The starting design is an antibody Fv set against a largely helical face of the GST C-terminal domain of maleylpyruvate isomerase from Ralstonia sp.

Target: DADGRQRVRALAAIVGCDIHPINNRRILEYLRKTFGADEAAINAWCGTWISAGFDAYEALLAVDPKRGRYSFGDTPTLADCYLVPQVESARRFQVDLTPYPLIRAVDAACGELDAFRRAAPAAQPDSA

Starting design: VH: QVQLQQSGAELVRPGTSVKMSCKAAGYSSSYDPLGWIKQRPGHGLEWIGDILPATGEANYNEKFKVKATLTADTSSVTAYMQLSSLTSEDSAIYYCTRLDQSGNRYWGQGTLVTVSA VL: DIVMTQSPSSLAMSVGQKVTLSCKSSQSLSRPGSDIQYLAWYQQKPGQSPKMLVYFASNRASGVPDRFIGSGSGTDFTLTISSVQAEDLADYFCQQSYSAPYTFGAGTKLELK

A model of the two together, with the target as the first chain:
Amino acid sequence: DADGRQRVRALAAIVGCDIHPINNRRILEYLRKTFGADEAAINAWCGTWISAGFDAYEALLAVDPKRGRYSFGDTPTLADCYLVPQVESARRFQVDLTPYPLIRAVDAACGELDAFRRAAPAAQPDSA
Amino acid sequence: QVQLQQSGAELVRPGTSVKMSCKAAGYSSSYDPLGWIKQRPGHGLEWIGDILPATGEANYNEKFKVKATLTADTSSVTAYMQLSSLTSEDSAIYYCTRLDQSGNRYWGQGTLVTVSA
Amino acid sequence: DIVMTQSPSSLAMSVGQKVTLSCKSSQSLSRPGSDIQYLAWYQQKPGQSPKMLVYFASNRASGVPDRFIGSGSGTDFTLTISSVQAEDLADYFCQQSYSAPYTFGAGTKLELK
């Protein structure tokens, strides 16, 4: 319904408007070139804004009485499409995800979906 | 309401191991993290760690990383904690916790472990 | 580890009185640029498991009466019971979830006169 669409858009906007633009390649290159940022500084920058966005995302998930398996209900939405790659990015930048149990749960649920599993083929375990 | 059903009390000898369980009754979700908490009189509450039952991913308090092993069975929505090399310091009530769909964090009834020579 | 310090250790009050419990953390429980406070309050009645009262410092958990009011930020947090009832006899704990390992305060025991 209209309230659900607004909530899905709000969740997606955290990643798409609040995290991704400030951490995109042109910003990181500017920090390196103009301010001499080393890799540790770049990781700290990315982690800062990912954590700020995840704080908001987690809080929105926590107050939703109808929260289901994914970011909104039991069917994946656009919000999950934004969230899952951002969680992977957070892991690459070594962001501590323990404060975000709901985000972790949604990411795990999405990881069982064919579309998300196919997007990460290198993560498949090898049989010995 | 979600109910977490923990295994019964254990009376064990020092140096042995014990394995306890935590199962969601009446409702289950294998994607929500399930946490474990130790409570001793005079020592308060201590977070041991949590586990995602669907993936087996666990996070540990470093203090307990050698002492405790967290595992889970997704098909029965049961989480397990094994404590090894038991000493009198391990005598405590051990709780499991998880969120319900209303955002409340619910605790099991606790498993009392008594380590006695 | 983040140390959580609660005061007082115990408190005796009459039904209807206002009670304020204190919890201090050894470091801020919010990130720069974020208003989220990673502090929860739990109630444990004798012989029972803990029950969550408040999360994110000020959000009452579902089903918790209006008289339980969490507030505070940074390193200083309070739980206020605006008008104590007989059933509020319990131990009260604060817990931070800002960083692992999560840590708890030692508790405040509320006794009724």

Every structure here is predicted, and every binding outcome is computed from those structures rather than measured. Binder residues are marked HC (heavy chain) or LC (light chain) and numbered sequentially along each chain; unmarked residues belong to the target.

HC Y31 lies against R69 and the helix running from A105 to E112, while HC D32 and HC D50 form salt bridges with R67 and R104, respectively. HC P33 rests on P101, and HC L99 on L102. LC R31, LC S34, LC I36 and LC Y38 gather around D55, and both chains touch T98. Each candidate is made from, and compared with, the best design so far, called the parent sequence.

Following LC S34T, predicted affinity is maintained, and the parent sequence stays. Serine hydrogen-bonds to D55, whereas threonine only rests against it, suggesting that this particular bond is dispensable.

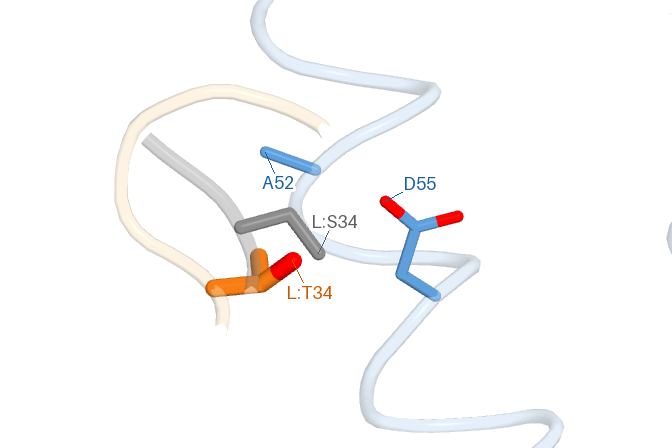
LC S34T near A52 and D55, with the old side chain gray, the new one orange and target residues blue. Here and below, any dashes link polar atoms that lie close in one sampled model; a bond that most other predictions lack is treated as absent in the text.

HC D50Y is computed to be about equivalent to the parent sequence and is not kept. The salt bridge to R104 gives way to hydrogen bonds with R104 and the T98 backbone, and the ring lies against both residues and P101. HC E57 also pairs with R104, but HC L99 leaves L102, among other losses, so the changes may cancel.

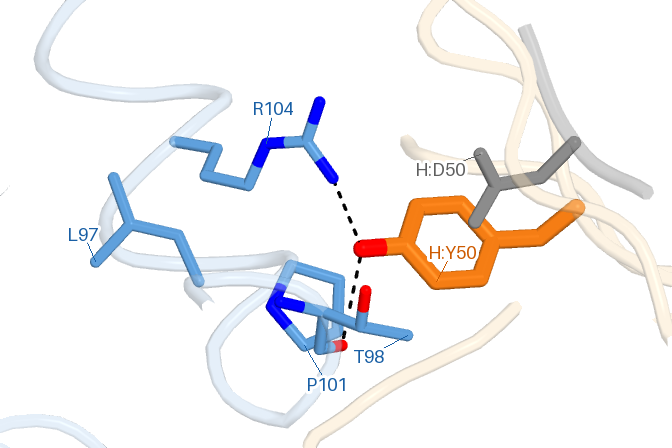
HC D50Y with target residues L97, T98, P101 and R104.

The HC P33S substitution reduces predicted affinity and is dropped. Proline sits against P101, but the serine candidate cannot be placed reliably, so its contacts are unknown. A small polar group may be a poor match for the nonpolar ring of P101.

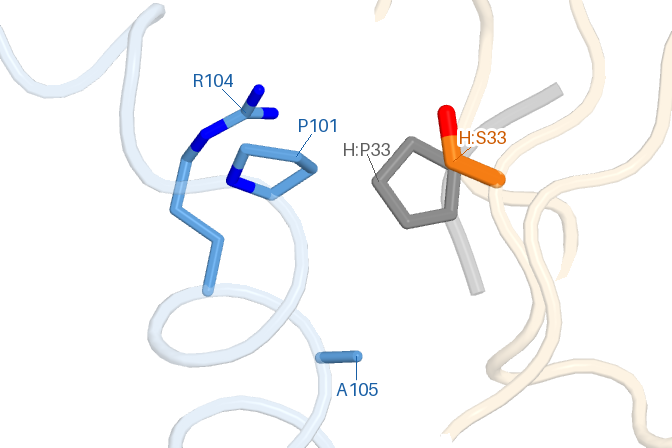
HC P33S with target residues P101, R104 and A105.

Consider LC R31K with LC A100Y, which together greatly worsen modelled binding and are discarded. In the parent sequence, the arginine touches S51, pairs with D55 and hydrogen-bonds to Y100, while the alanine fits against T98. No trustworthy complex emerges for the candidate. Lysine may not reproduce arginine's interactions, or tyrosine may crowd T98, but the effects cannot be separated.

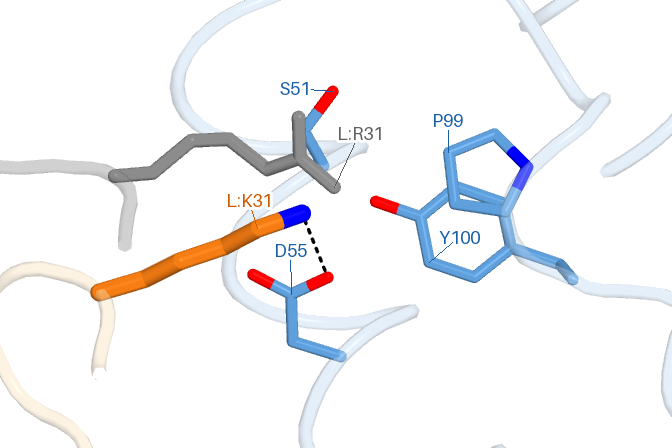
LC R31K with target residues S51, D55, P99 and Y100.

After HC P33V and HC G103A, predicted binding improves, and this candidate becomes the parent sequence. Valine preserves the nonpolar contact with P101, and alanine's methyl group settles on A62, which glycine only grazes. Elsewhere, HC E57 forms a salt bridge with R91, HC N59 hydrogen-bonds to T98, and HC Q101 meets G68. A closer overall fit is plausible, though neither mutation can take the credit alone.

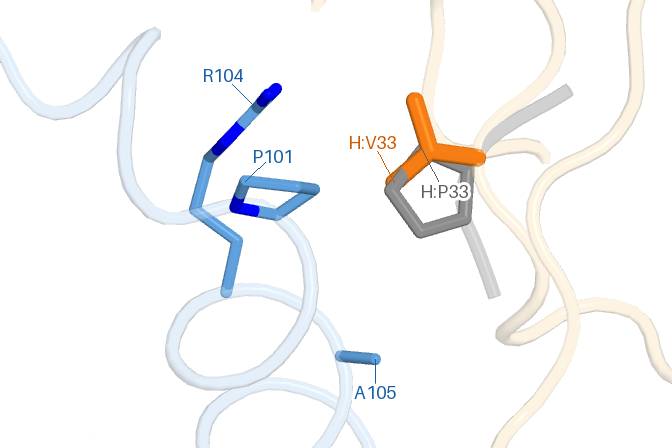
HC P33V with target residues P101, R104 and A105.

With LC Y38W set against the parent sequence, the predicted advantage goes to the candidate, and the mutation is carried forward. Tryptophan retains tyrosine's hydrogen bond and packing with D55 while extending to E58 and Y100; LC F56 also gains contact with A62. The larger ring probably helps by covering more surface while still offering a hydrogen-bond donor.

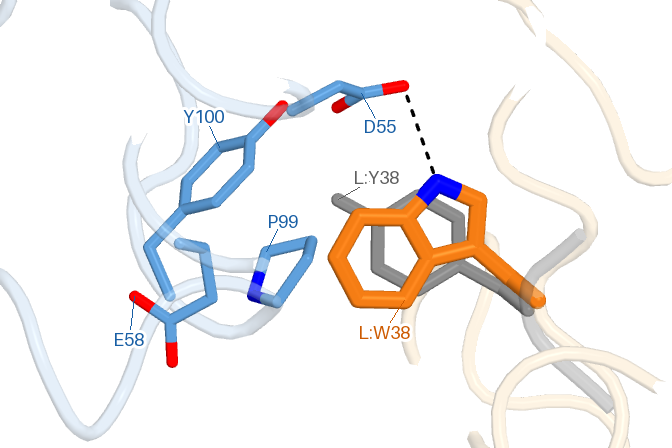
LC Y38W with target residues D55, E58, P99 and Y100.

Following HC Q101T, computed affinity holds about steady, so the parent sequence stands. Packing shifts from G68 to R69, and the hydrogen bond to R67 survives. That bond uses the binder's backbone, which may explain why the side chain can change.

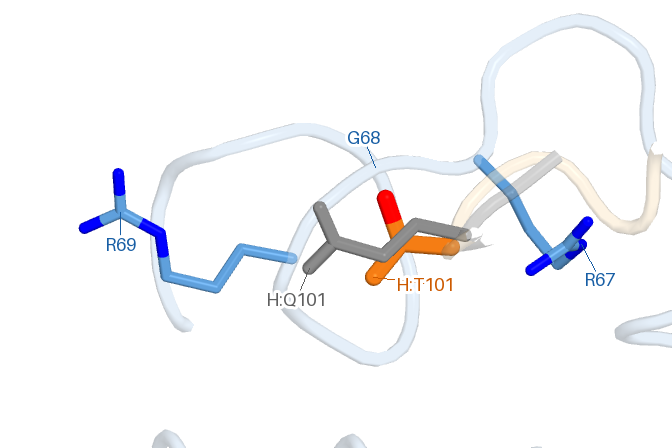
HC Q101T with target residues R67, G68 and R69.

LC W38L is predicted to bind more weakly than the parent sequence, so tryptophan stays. Leucine cannot hydrogen-bond through its side chain, hardly reaches D55, and gives up E58 and Y100. LC S34 also loses its hold on D55. Hydrophobicity alone appears insufficient at this position.

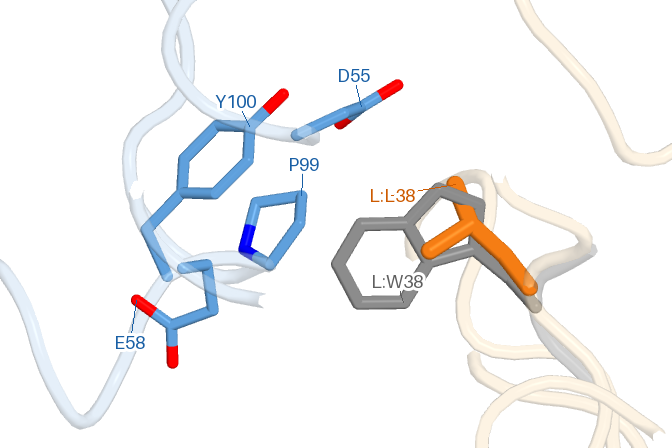
LC W38L with target residues D55, E58, P99 and Y100.

The HC A54L substitution is roughly neutral for predicted affinity and is not adopted. Alanine has no stable contact, whereas leucine reaches A108 and E112. However, HC Y31 stops packing against those same residues, so the new contacts seem merely to replace existing ones.

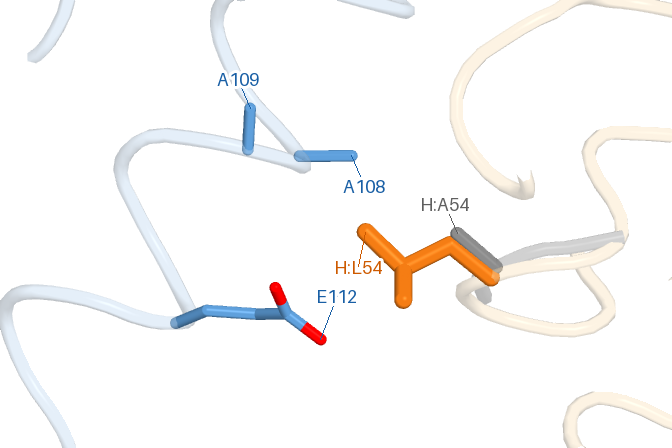
HC A54L with target residues A108, A109 and E112.

Consider HC A54R, LC S34A and LC Y102R, which jointly worsen computed binding and are set aside. HC R54 gains a salt bridge with E112, but LC A34 loses D55, as does the hydrogen bond from LC W38. LC R102 gives up tyrosine's packing and hydrogen bond at T98 and brings a positive charge close to R104. Repulsion and the loosened grip on D55 may outweigh the new pairing, although no single cause is isolated.

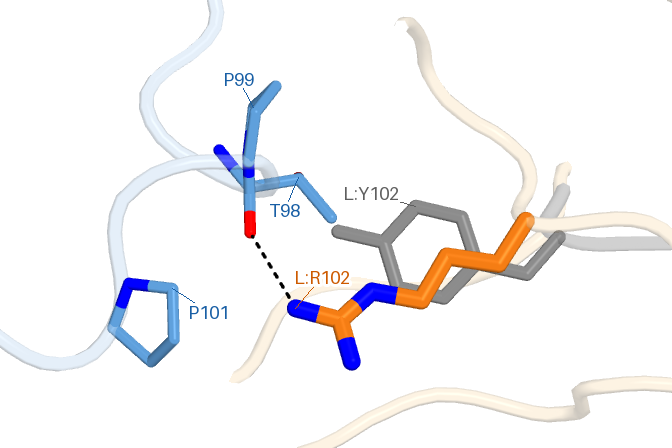
LC Y102R with target residues T98, P99 and P101.

After HC D50N, modelled binding deteriorates, and aspartate is retained. Asparagine is similar in size but uncharged, and the salt bridge with R104 dwindles to a marginal contact. HC E57 pairs with R104, apparently without making up the loss. Tyrosine may be tolerated here because it supplies hydrogen bonds and packing that asparagine does not.

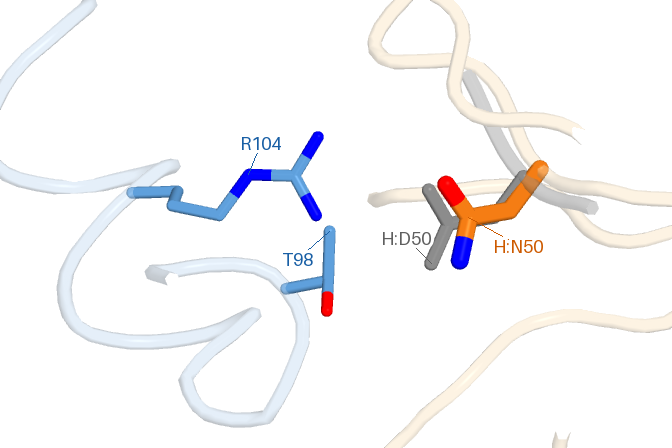
HC D50N with target residues T98 and R104.

With LC S34R, the predicted advantage lies with the parent sequence, which is kept. Arginine might seem a natural partner for D55, yet it lies against A56 instead. Serine's contacts with D55 vanish, along with the hydrogen bond from LC W38. Since threonine is tolerated, the likely problem is a long side chain disturbing this cluster.

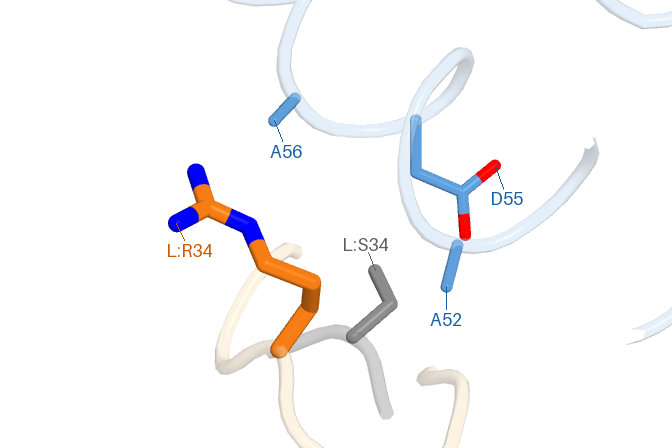
LC S34R with target residues A52, D55 and A56.

Following HC D100V and LC P32L, expected affinity decreases, and neither is kept. Valine loses aspartate's faint contact with L102, while leucine sits more firmly than proline on T48 and W49. New hydrogen bonds reach the target backbone, but HC L99 leaves L102 and HC A103 leaves A62. With gains and losses mixed, the contacts do not clearly explain the result.

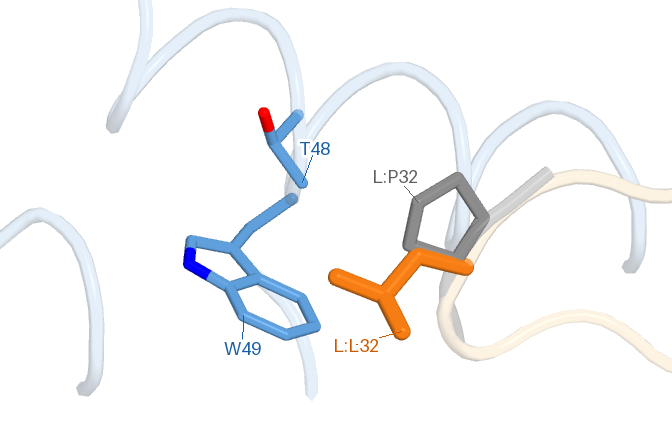
LC P32L with target residues T48 and W49.

The candidate combining HC D50P, HC T55P and HC L99M is predicted to be far weaker and is discarded. In the parent sequence, these positions respectively pair with R104, brush A108, and cover P101 and L102. The candidate's placement is too uncertain to read contacts from. Proline removes the charge facing R104 and restricts the backbone, so it could distort this region, but any of the mutations may contribute.

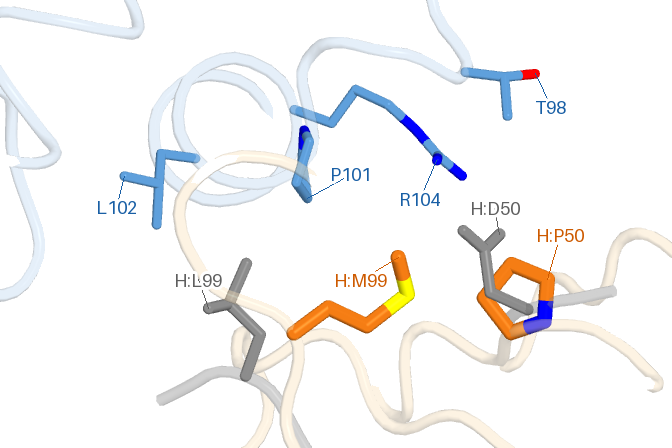
HC L99M and HC D50P with target residues T98, P101, L102 and R104.

The HC S30K, HC Y31F and LC Y102F substitutions together enhance predicted affinity and are carried forward. Lysine forms a salt bridge with E112 where serine has no lasting contact. HC F31 loses the hydrogen bond to E112 but keeps the ring's packing and adds A105. LC F102 likewise loses its bond to the T98 backbone while resting on T98 and now P99. Both hydroxyls seem expendable in this combination, though the source of the gain is not isolated.

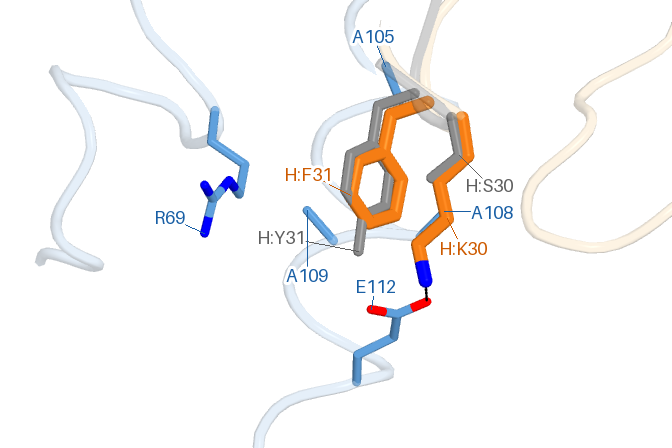
HC Y31F and HC S30K with target residues R69, A105, A108, A109 and E112.

This candidate is the best overall, with a confidently modelled interface and far better predicted binding than the starting design. It carries HC S30K, HC Y31F, HC P33V, HC G103A, LC Y38W and LC Y102F.

Final design: VH: QVQLQQSGAELVRPGTSVKMSCKAAGYSSKFDVLGWIKQRPGHGLEWIGDILPATGEANYNEKFKVKATLTADTSSVTAYMQLSSLTSEDSAIYYCTRLDQSANRYWGQGTLVTVSA VL: DIVMTQSPSSLAMSVGQKVTLSCKSSQSLSRPGSDIQWLAWYQQKPGQSPKMLVYFASNRASGVPDRFIGSGSGTDFTLTISSVQAEDLADYFCQQSYSAPFTFGAGTKLELK

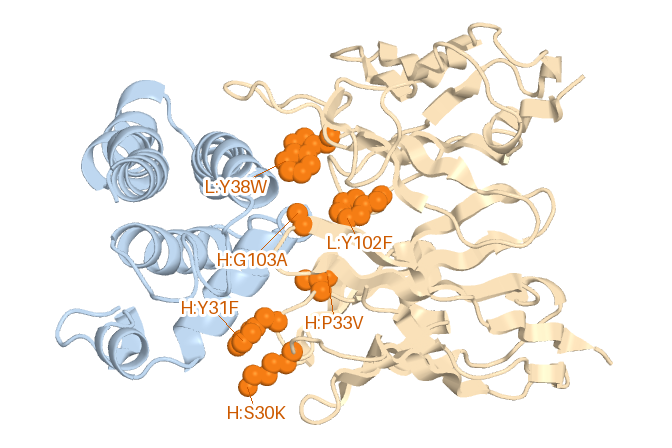
The final complex, with the target pale blue, the binder pale orange and side chains that differ from the start as orange spheres.

Against this target, the predictions favor a binder that surrounds D55 with arginine at LC 31, a small polar residue at LC 34 and tryptophan at LC 38. Along T98 to L102, they favor nonpolar packing from an aromatic ring at LC 102, alanine at LC 100, valine at HC 33 and leucine at HC 99. R104 is best met from HC 50 by aspartate, or by a tyrosine that both packs and hydrogen-bonds. An aromatic ring at HC 31 along the A105 to E112 helix, lysine at HC 30 beside E112 and alanine at HC 103 against A62 complete the favored set, though their support comes from combined mutations.

The predictions argue against serine at HC 33, asparagine at HC 50, arginine at LC 34 and leucine at LC 38. More tentatively, they disfavor positive charge near R104 and prolines at HC 50 and HC 55. An added contact appears most useful when it leaves the neighboring contacts intact.